# Minibinder mutations against a Micromonospora DUF6966 protein

A methionine in a loop of the target, the DUF6966 domain-containing protein from Micromonospora, was the landmark of this site. Nearby, the target's helices presented aromatic residues and leucines bordered by arginines.

Target sequence: MKNNADRLHNLLLEVAYVLRIDEPRWSSSVAGLGRRLDEAGTDRHVRQRVVRDILGLYRHGMGGFQDVVLQRDGAVLPEQQQLDRLRSALFEESRRQLAGEPL

Starting binder, 84 residues: MSLKEEMEALHKEALEALKGVKDPEAKAALERRINKVTRSFFLNSAAQEYSDDTSEENQAVVVEQQRAYIQIAKEIIAEIKAAQ

Predicted complex (target, then binder):
């Protein structure tokens, strides 16, 4: 198996890292998705399932993954901008990888 | 008008209303709040396109989620106008 840097896997790791600051449970969940993606290797069916589960993070209602705010003592942390950008990039890359797969 | 069109209109209304907020800290905080709600709405809405669940129950859940974001956007707009 060719071990190329996987943009989706890298985004999961970056999101998990930023979340560690204030949201360790979300960080663990996202890191877990990264491990599942890595374990899937070249198995397209398993990989597609993981990508669908990543997109599922965004289907939660209010208070879900897309609504996470990094804060301390009521003040939004500077890393919030980074989280916002990475979270949007993670969505777009997940969509791109899923849309490139046959139904 | 679709819920997506409604949120687009609310976001435009909020950005216009923000022009009247003179306190720069209040303006920045309110802008961050409206942009966050808008982003969450559109990410949630786009993510539903990849769901395999076509049931009426799921459709009702999706609409309720979208309406909740819209209600929060309306509340933020009211705060923006109060801060003008």
């Amino acid at each position: 198996m060719k071990n190329n840097a996987d943009r989706l896997h890298n985004l999961l790791l970056e999101v998990a890292y930023v979340l560690r600051i204030d949201e360790p449970r979300w960080s663990s969940s996202v890191a877990g998705l990264g491990r599942r993606l890595d374990e899937a290797g070249t198995d397209r069916h398993v990989r597609q399932r993981v990508v669908r589960d990543i997109l599922g993070l965004y289907r939660h209602g209010m208070g879900g993954f897309q609504d996470v705010v990094l804060q301390r003592d009521g003040a939004v942390l500077p890393e919030q901008q980074q989280l916002d950008r990475l979270r949007s990039a993670l969505f777009e890359e997940s969509r791109r990888q899923l849309a490139g797969e046959p139904l | 008008m679709s819920l997506k069109e409604e949120m687009e209109a609310l976001h435009k209304e909020a950005l216009e209303a923000l022009k009247g907020v003179k306190d720069p800290e209040a303006k920045a905080a309110l802008e961050r709040r409206i942009n966050k709600v808008t982003r969450s709405f559109f990410l949630n809405s786009a993510a539903q396109e990849y769901s395999d669940d076509t049931s009426e129950e799921n459709q009702a859940v999706v609409v309720e989620q979208q309406r909740a974001y819209i209600q929060i956007a309306k509340e933020i707009i009211a705060e923006i106008k109060a801060a003008q």

The binder's third helix met that methionine, Met62, while its second helix supplied most other contacts. Each round tried one mutation on the running best. All structures and changes in binding were predicted, not measured.

## 1. Leu43Phe

Binder Leu43, in helix 2, rested against target Tyr58 and Phe91. The Leu43Phe variant was predicted to bind less tightly than the starting design. Its placement was uncertain, but a rigid ring may have been too bulky between those aromatics.

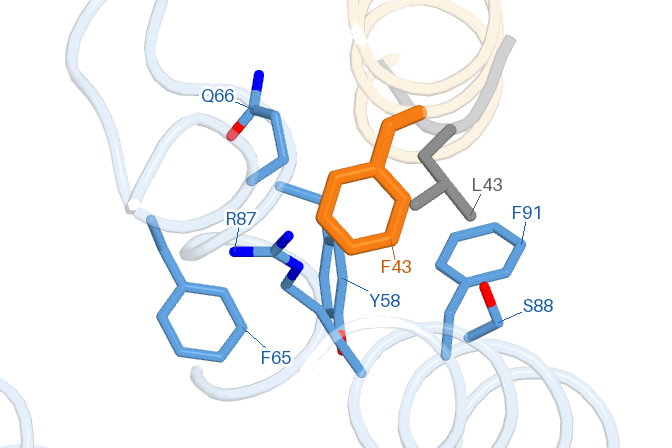
Leu43Phe overlaid on the earlier pose near Tyr58 and Phe91, with the old side chain gray, the new one orange and target residues blue. These views use one predicted model apiece and draw its polar contacts as dashes; the text follows the consensus of the predictions, so the two can differ.

## 2. Asp52Lys

Asp52Lys reversed the charge of a binder loop residue that only grazed target Arg52. Against the running best, its computed binding was judged worse. No reliable pose emerged, though repulsion between lysine and arginine was a plausible cause.

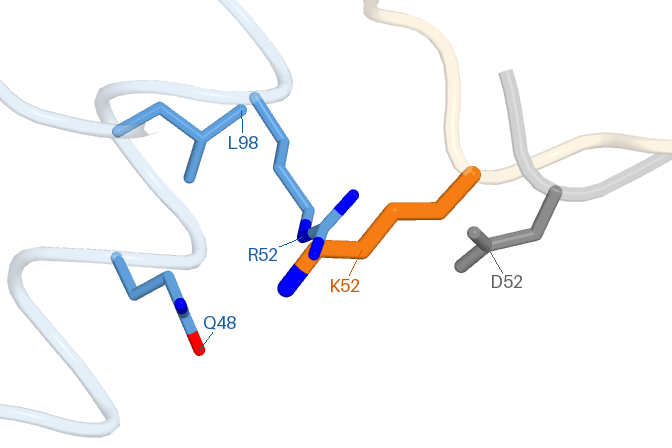
Asp52Lys overlaid on the earlier pose near target Gln48, Arg52 and Leu98.

## 3. Ala46Gly

The methyl group of binder Ala46, in helix 2, touched target Phe91. Introduced into the running best, Ala46Gly produced a predicted loss in binding. The new contacts were unresolved, but glycine probably gave up that nonpolar contact and loosened the helix.

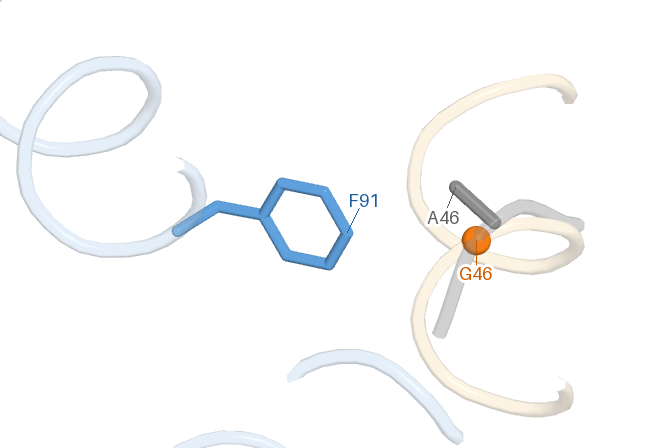
Ala46Gly overlaid on the earlier pose beside target Phe91.

## 4. Asp52Glu

Asp52Glu lengthened the binder's loop aspartate, which scarcely reached target Arg52. The predicted call was enhanced binding, and the variant became the running best. Glu52 lay against target Arg52 and formed salt bridges with it and Arg49. The extra methylene presumably brought the negative charge within reach of both.

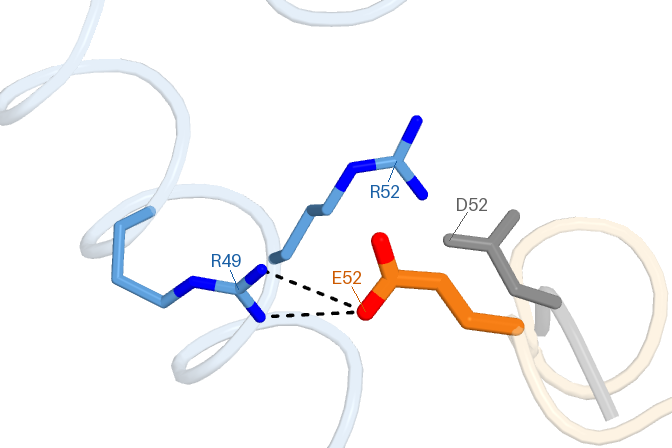
Asp52Glu with target Arg49 and Arg52.

## 5. Tyr69Thr

Binder Tyr69, in helix 3, leaned on target Met62 and Asp67 and hydrogen-bonded to Gln66 and Asp67. Once Tyr69Thr was made, the binder was expected to grip far more loosely than the running best. It could not be placed with confidence; threonine was probably too short to cover the methionine and reach the polar partners.

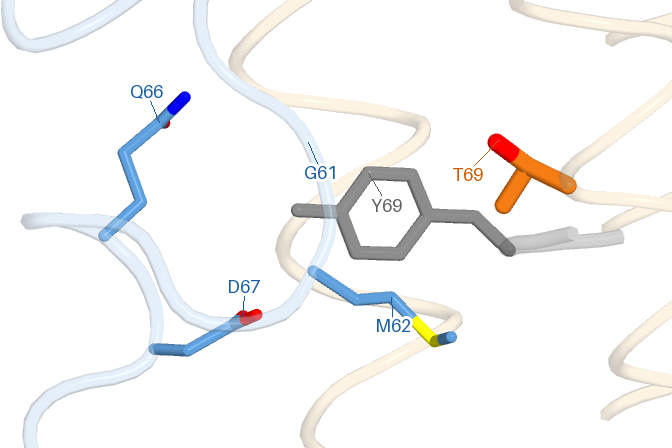
Tyr69Thr with target Met62, Gln66 and Asp67.

## 6. Ala47Tyr

Ala47Tyr enlarged a binder residue in helix 2 that sat against target Tyr58. When binding was assessed, the modelled variant bound far less strongly than the running best. No dependable structure resulted, but the helix likely ran too close to the target to admit a ring.

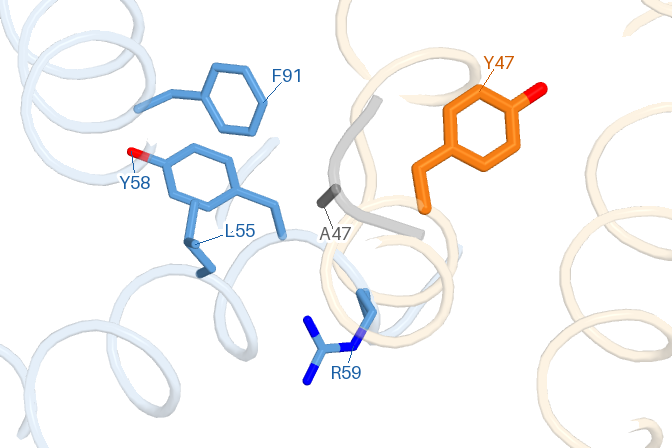
Ala47Tyr overlaid on the earlier pose near target Leu55, Tyr58 and Arg59.

## 7. Gln48Glu

Binder Gln48, in helix 2, lay along target Arg59. The Gln48Glu variant was predicted to bind far less tightly than the running best. Its pose was uncertain, and the earlier contacts did not explain the loss, since an acid beside arginine would ordinarily look favorable.

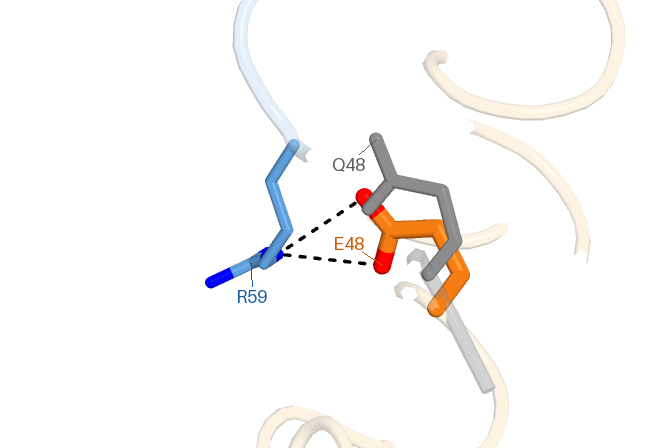
Gln48Glu with target Arg59.

## 8. Tyr50Arg

Binder Tyr50, ending helix 2, nestled against target Leu55, Arg95 and Leu98, and its backbone hydrogen-bonded to Arg52. Tyr50Arg was compared with the running best, and its predicted binding was judged far worse. The complex was unresolved; arginine plausibly suited the leucines poorly and repelled the neighboring arginines.

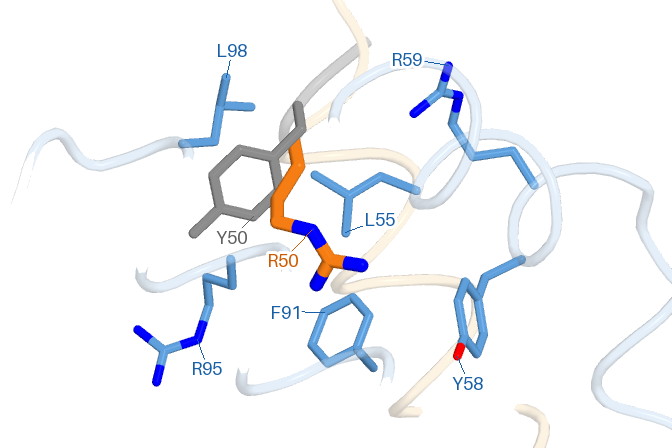
Tyr50Arg overlaid on the earlier pose near target Leu55, Arg95 and Leu98.

## 9. Gln65Leu

From helix 3, binder Gln65 touched target Gly61 and hydrogen-bonded to the backbone of Arg59. In the running best, Gln65Leu produced a large loss in computed binding. No trustworthy pose remained, perhaps because leucine's side chain could not hydrogen-bond to the target's backbone.

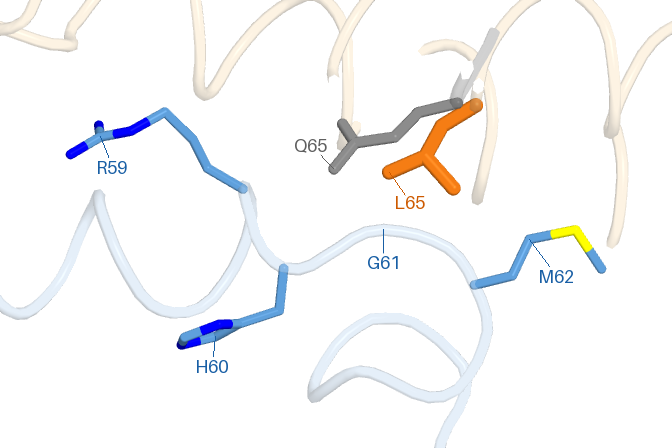
Gln65Leu overlaid on the earlier pose near target Arg59, Gly61 and Met62.

## 10. Tyr50Asn

Tyr50Asn put a small amide where the binder's ring met target Leu55, Arg95 and Leu98. The prediction was sharply reduced binding. New contacts could not be assigned, but as with arginine, losing the broad aromatic surface seemed the likely cost.

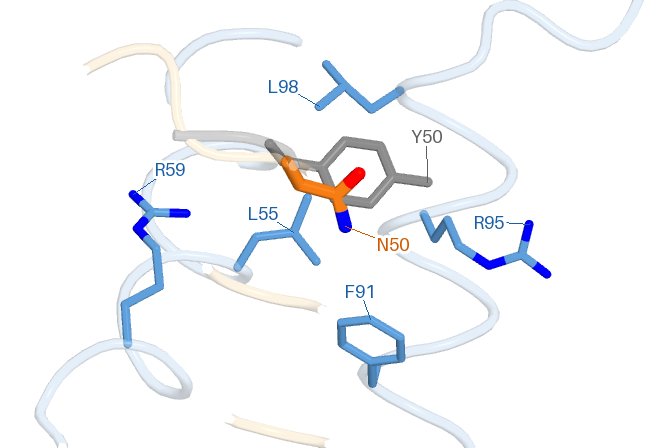
Tyr50Asn overlaid on the earlier pose near target Leu55, Arg95 and Leu98.

## 11. Ser40Ala

Binder Ser40, in helix 2, hydrogen-bonded to target Asp67 and the backbone of Gln66. With Ser40Ala, the binder was expected to hold the target far more loosely than the running best did. Its position became uncertain. Only a hydroxyl had been removed, suggesting that those hydrogen bonds helped anchor the helix.

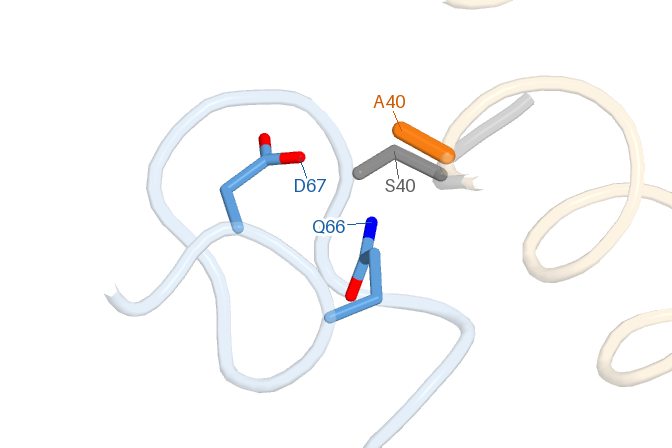
Ser40Ala overlaid on the earlier pose near target Gln66 and Asp67.

## 12. Asn44Tyr

Binder Asn44, in helix 2, hydrogen-bonded to the backbone of target Tyr58. On assessment, Asn44Tyr was predicted to bind far more strongly than the running best, and it was carried forward.

Tyr44 lay against target Arg59 and Gly61, and binder Gln65 gained a hydrogen bond to the Met62 backbone. Binder Glu52 and Ala68 lost their close contacts with target Arg52 and Met62, respectively. Glycine's lack of a side chain probably left a flat surface for the ring, worth more than the contacts surrendered.

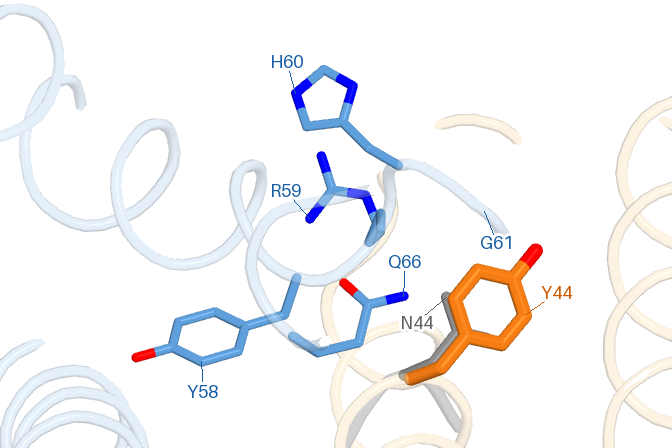
Asn44Tyr with target Tyr58, Arg59 and Gly61.

## 13. Gln65Glu

Binder Gln65 now touched target Gly61 and hydrogen-bonded to the Met62 backbone. The Gln65Glu variant was computed to bind much less tightly than the running best. It gave no reliable pose. Glutamate, like leucine, lacked a side-chain hydrogen-bond donor, which this stretch of target backbone may have required.

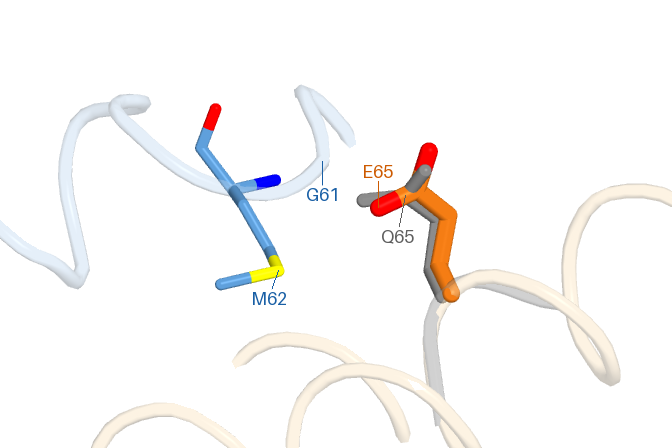
Gln65Glu overlaid on the earlier pose near target Gly61 and Met62.

## 14. Tyr50Glu

Binder Tyr50 still contacted target Leu55, Arg95 and Leu98, and now hydrogen-bonded to Arg95. Against the running best, the modelled binding of Tyr50Glu was judged far worse. The geometry was unclear, but even a charge complementary to Arg95 apparently could not replace the ring.

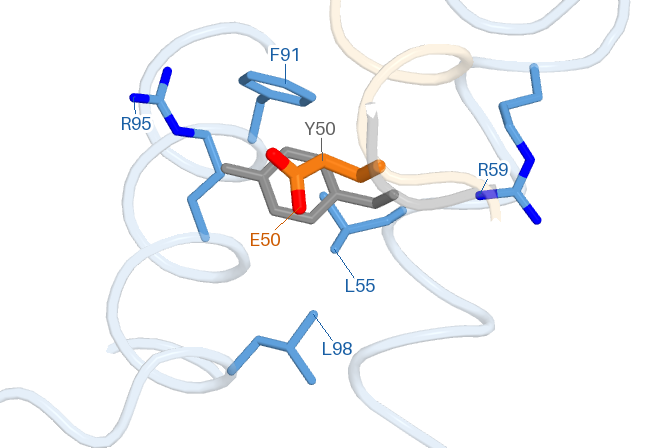
Tyr50Glu overlaid on the earlier pose near target Leu55, Arg95 and Leu98.

## 15. Tyr69Lys

Binder Tyr69 had retained its contacts with target Met62, Gln66 and Asp67. Introducing Tyr69Lys into the running best produced a large predicted loss in binding.

Lys69 touched Met62 and formed a salt bridge with Asp67, but made no hydrogen bond to Gln66. Binder Ser40 also lost its bond to the Gln66 backbone, and binder Tyr44 shifted from target Gly61 to His60. A flexible charge seemed a poor substitute for a rigid ring and hydroxyl.

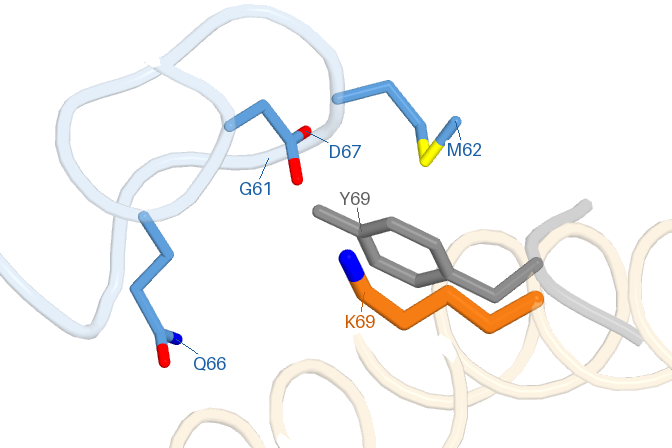
Tyr69Lys with target Met62, Gln66 and Asp67.

## 16. Arg32Phe

Arg32Phe changed a binder residue in helix 2 that had no lasting contact with the target. The predicted call was stronger binding, making this the running best. Phe32 settled against target Val69, Val76 and Gln80, and binder Ser40 gained close contact with Gln66. The ring likely extended the interface over a nonpolar patch that arginine had suited poorly.

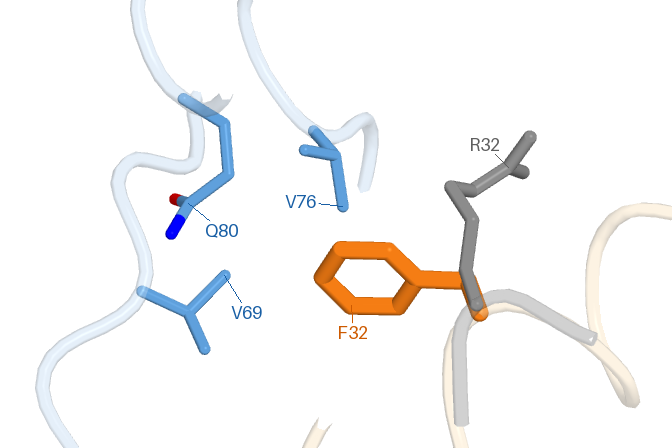
Arg32Phe with target Val69, Val76 and Gln80.

## 17. Leu43Ala

Binder Leu43 now sat among target Tyr58, Gln66 and Phe91. Once Leu43Ala was made, the expected grip was far looser than that of the running best.

Ala43 touched target Tyr58 and Arg59 instead. Binder Phe32 lost target Val69 and Val76, and binder Ser40 lost its bond to the Gln66 backbone. Leaving this space underfilled may have shifted the whole helix; with phenylalanine also worse, leucine appeared to match its size.

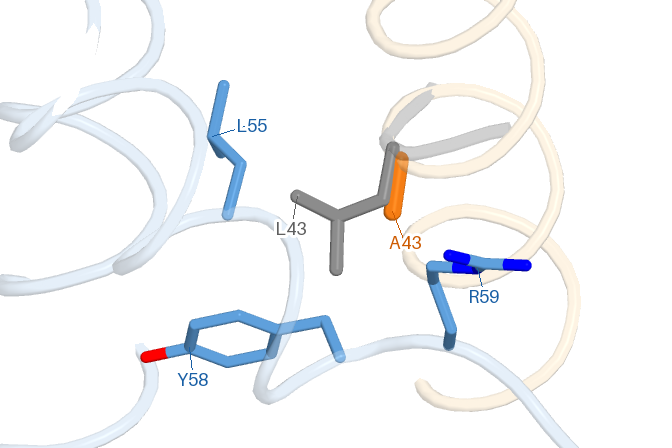
Leu43Ala near target Leu55, Tyr58 and Arg59, with the old binder overlaid on the new pose.

## 18. Ala47Trp

Binder Ala47 was tucked against target Tyr58 and Arg59. Assessed for binding, the Ala47Trp variant was predicted to bind far less strongly than the running best. It could not be reliably positioned, and as with tyrosine, crowding was the likely reason.

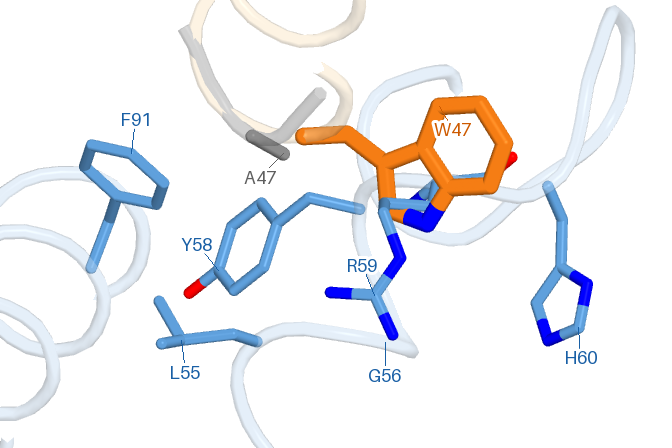
Ala47Trp overlaid on the earlier pose near target Leu55, Tyr58 and Arg59.

## The best design and what the target favored

The overall best was Arg32Phe+Asn44Tyr+Asp52Glu, with a confidently modelled interface and far better predicted binding than the start.

Final sequence: MSLKEEMEALHKEALEALKGVKDPEAKAALEFRINKVTRSFFLYSAAQEYSEDTSEENQAVVVEQQRAYIQIAKEIIAEIKAAQ

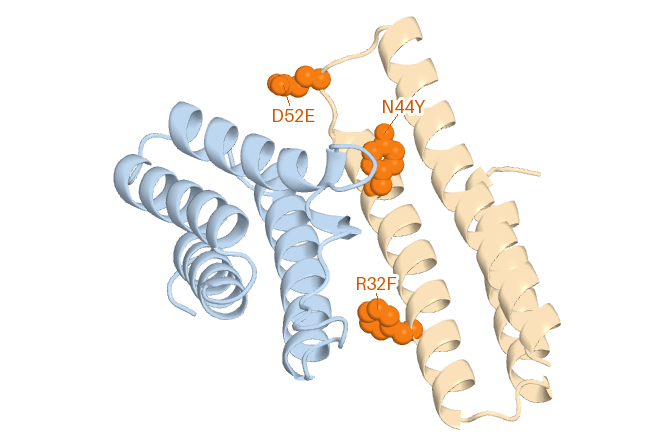
The final complex, with the target pale blue, the binder pale orange and the side chains of Arg32Phe+Asn44Tyr+Asp52Glu as orange spheres.

The predictions favored aromatic binder residues at particular places: Phe32 on target Val69 and Val76, Tyr44 on Arg59 and Gly61, Tyr50 on Leu55 and Arg95, and Tyr69 on Met62 and Asp67. Against target Tyr58 and Phe91, they preferred closely fitted aliphatic side chains, with leucine at binder position 43 and alanine at 46 and 47.

Among the binder's polar residues, they favored the Ser40 hydroxyl and Gln65 amide for bonding to target backbone, neutral glutamine at 48, and an acid at 52 long enough to reach target Arg49. They disfavored large rings at 47, phenylalanine or alanine at 43, glycine at 46, lysine at 52, glutamate at 48 or 65, and removing the hydrogen-bond donors at 40 or 65. They also penalized trading Tyr50 or Tyr69 for small polar or charged residues, even when the trade offered a salt bridge.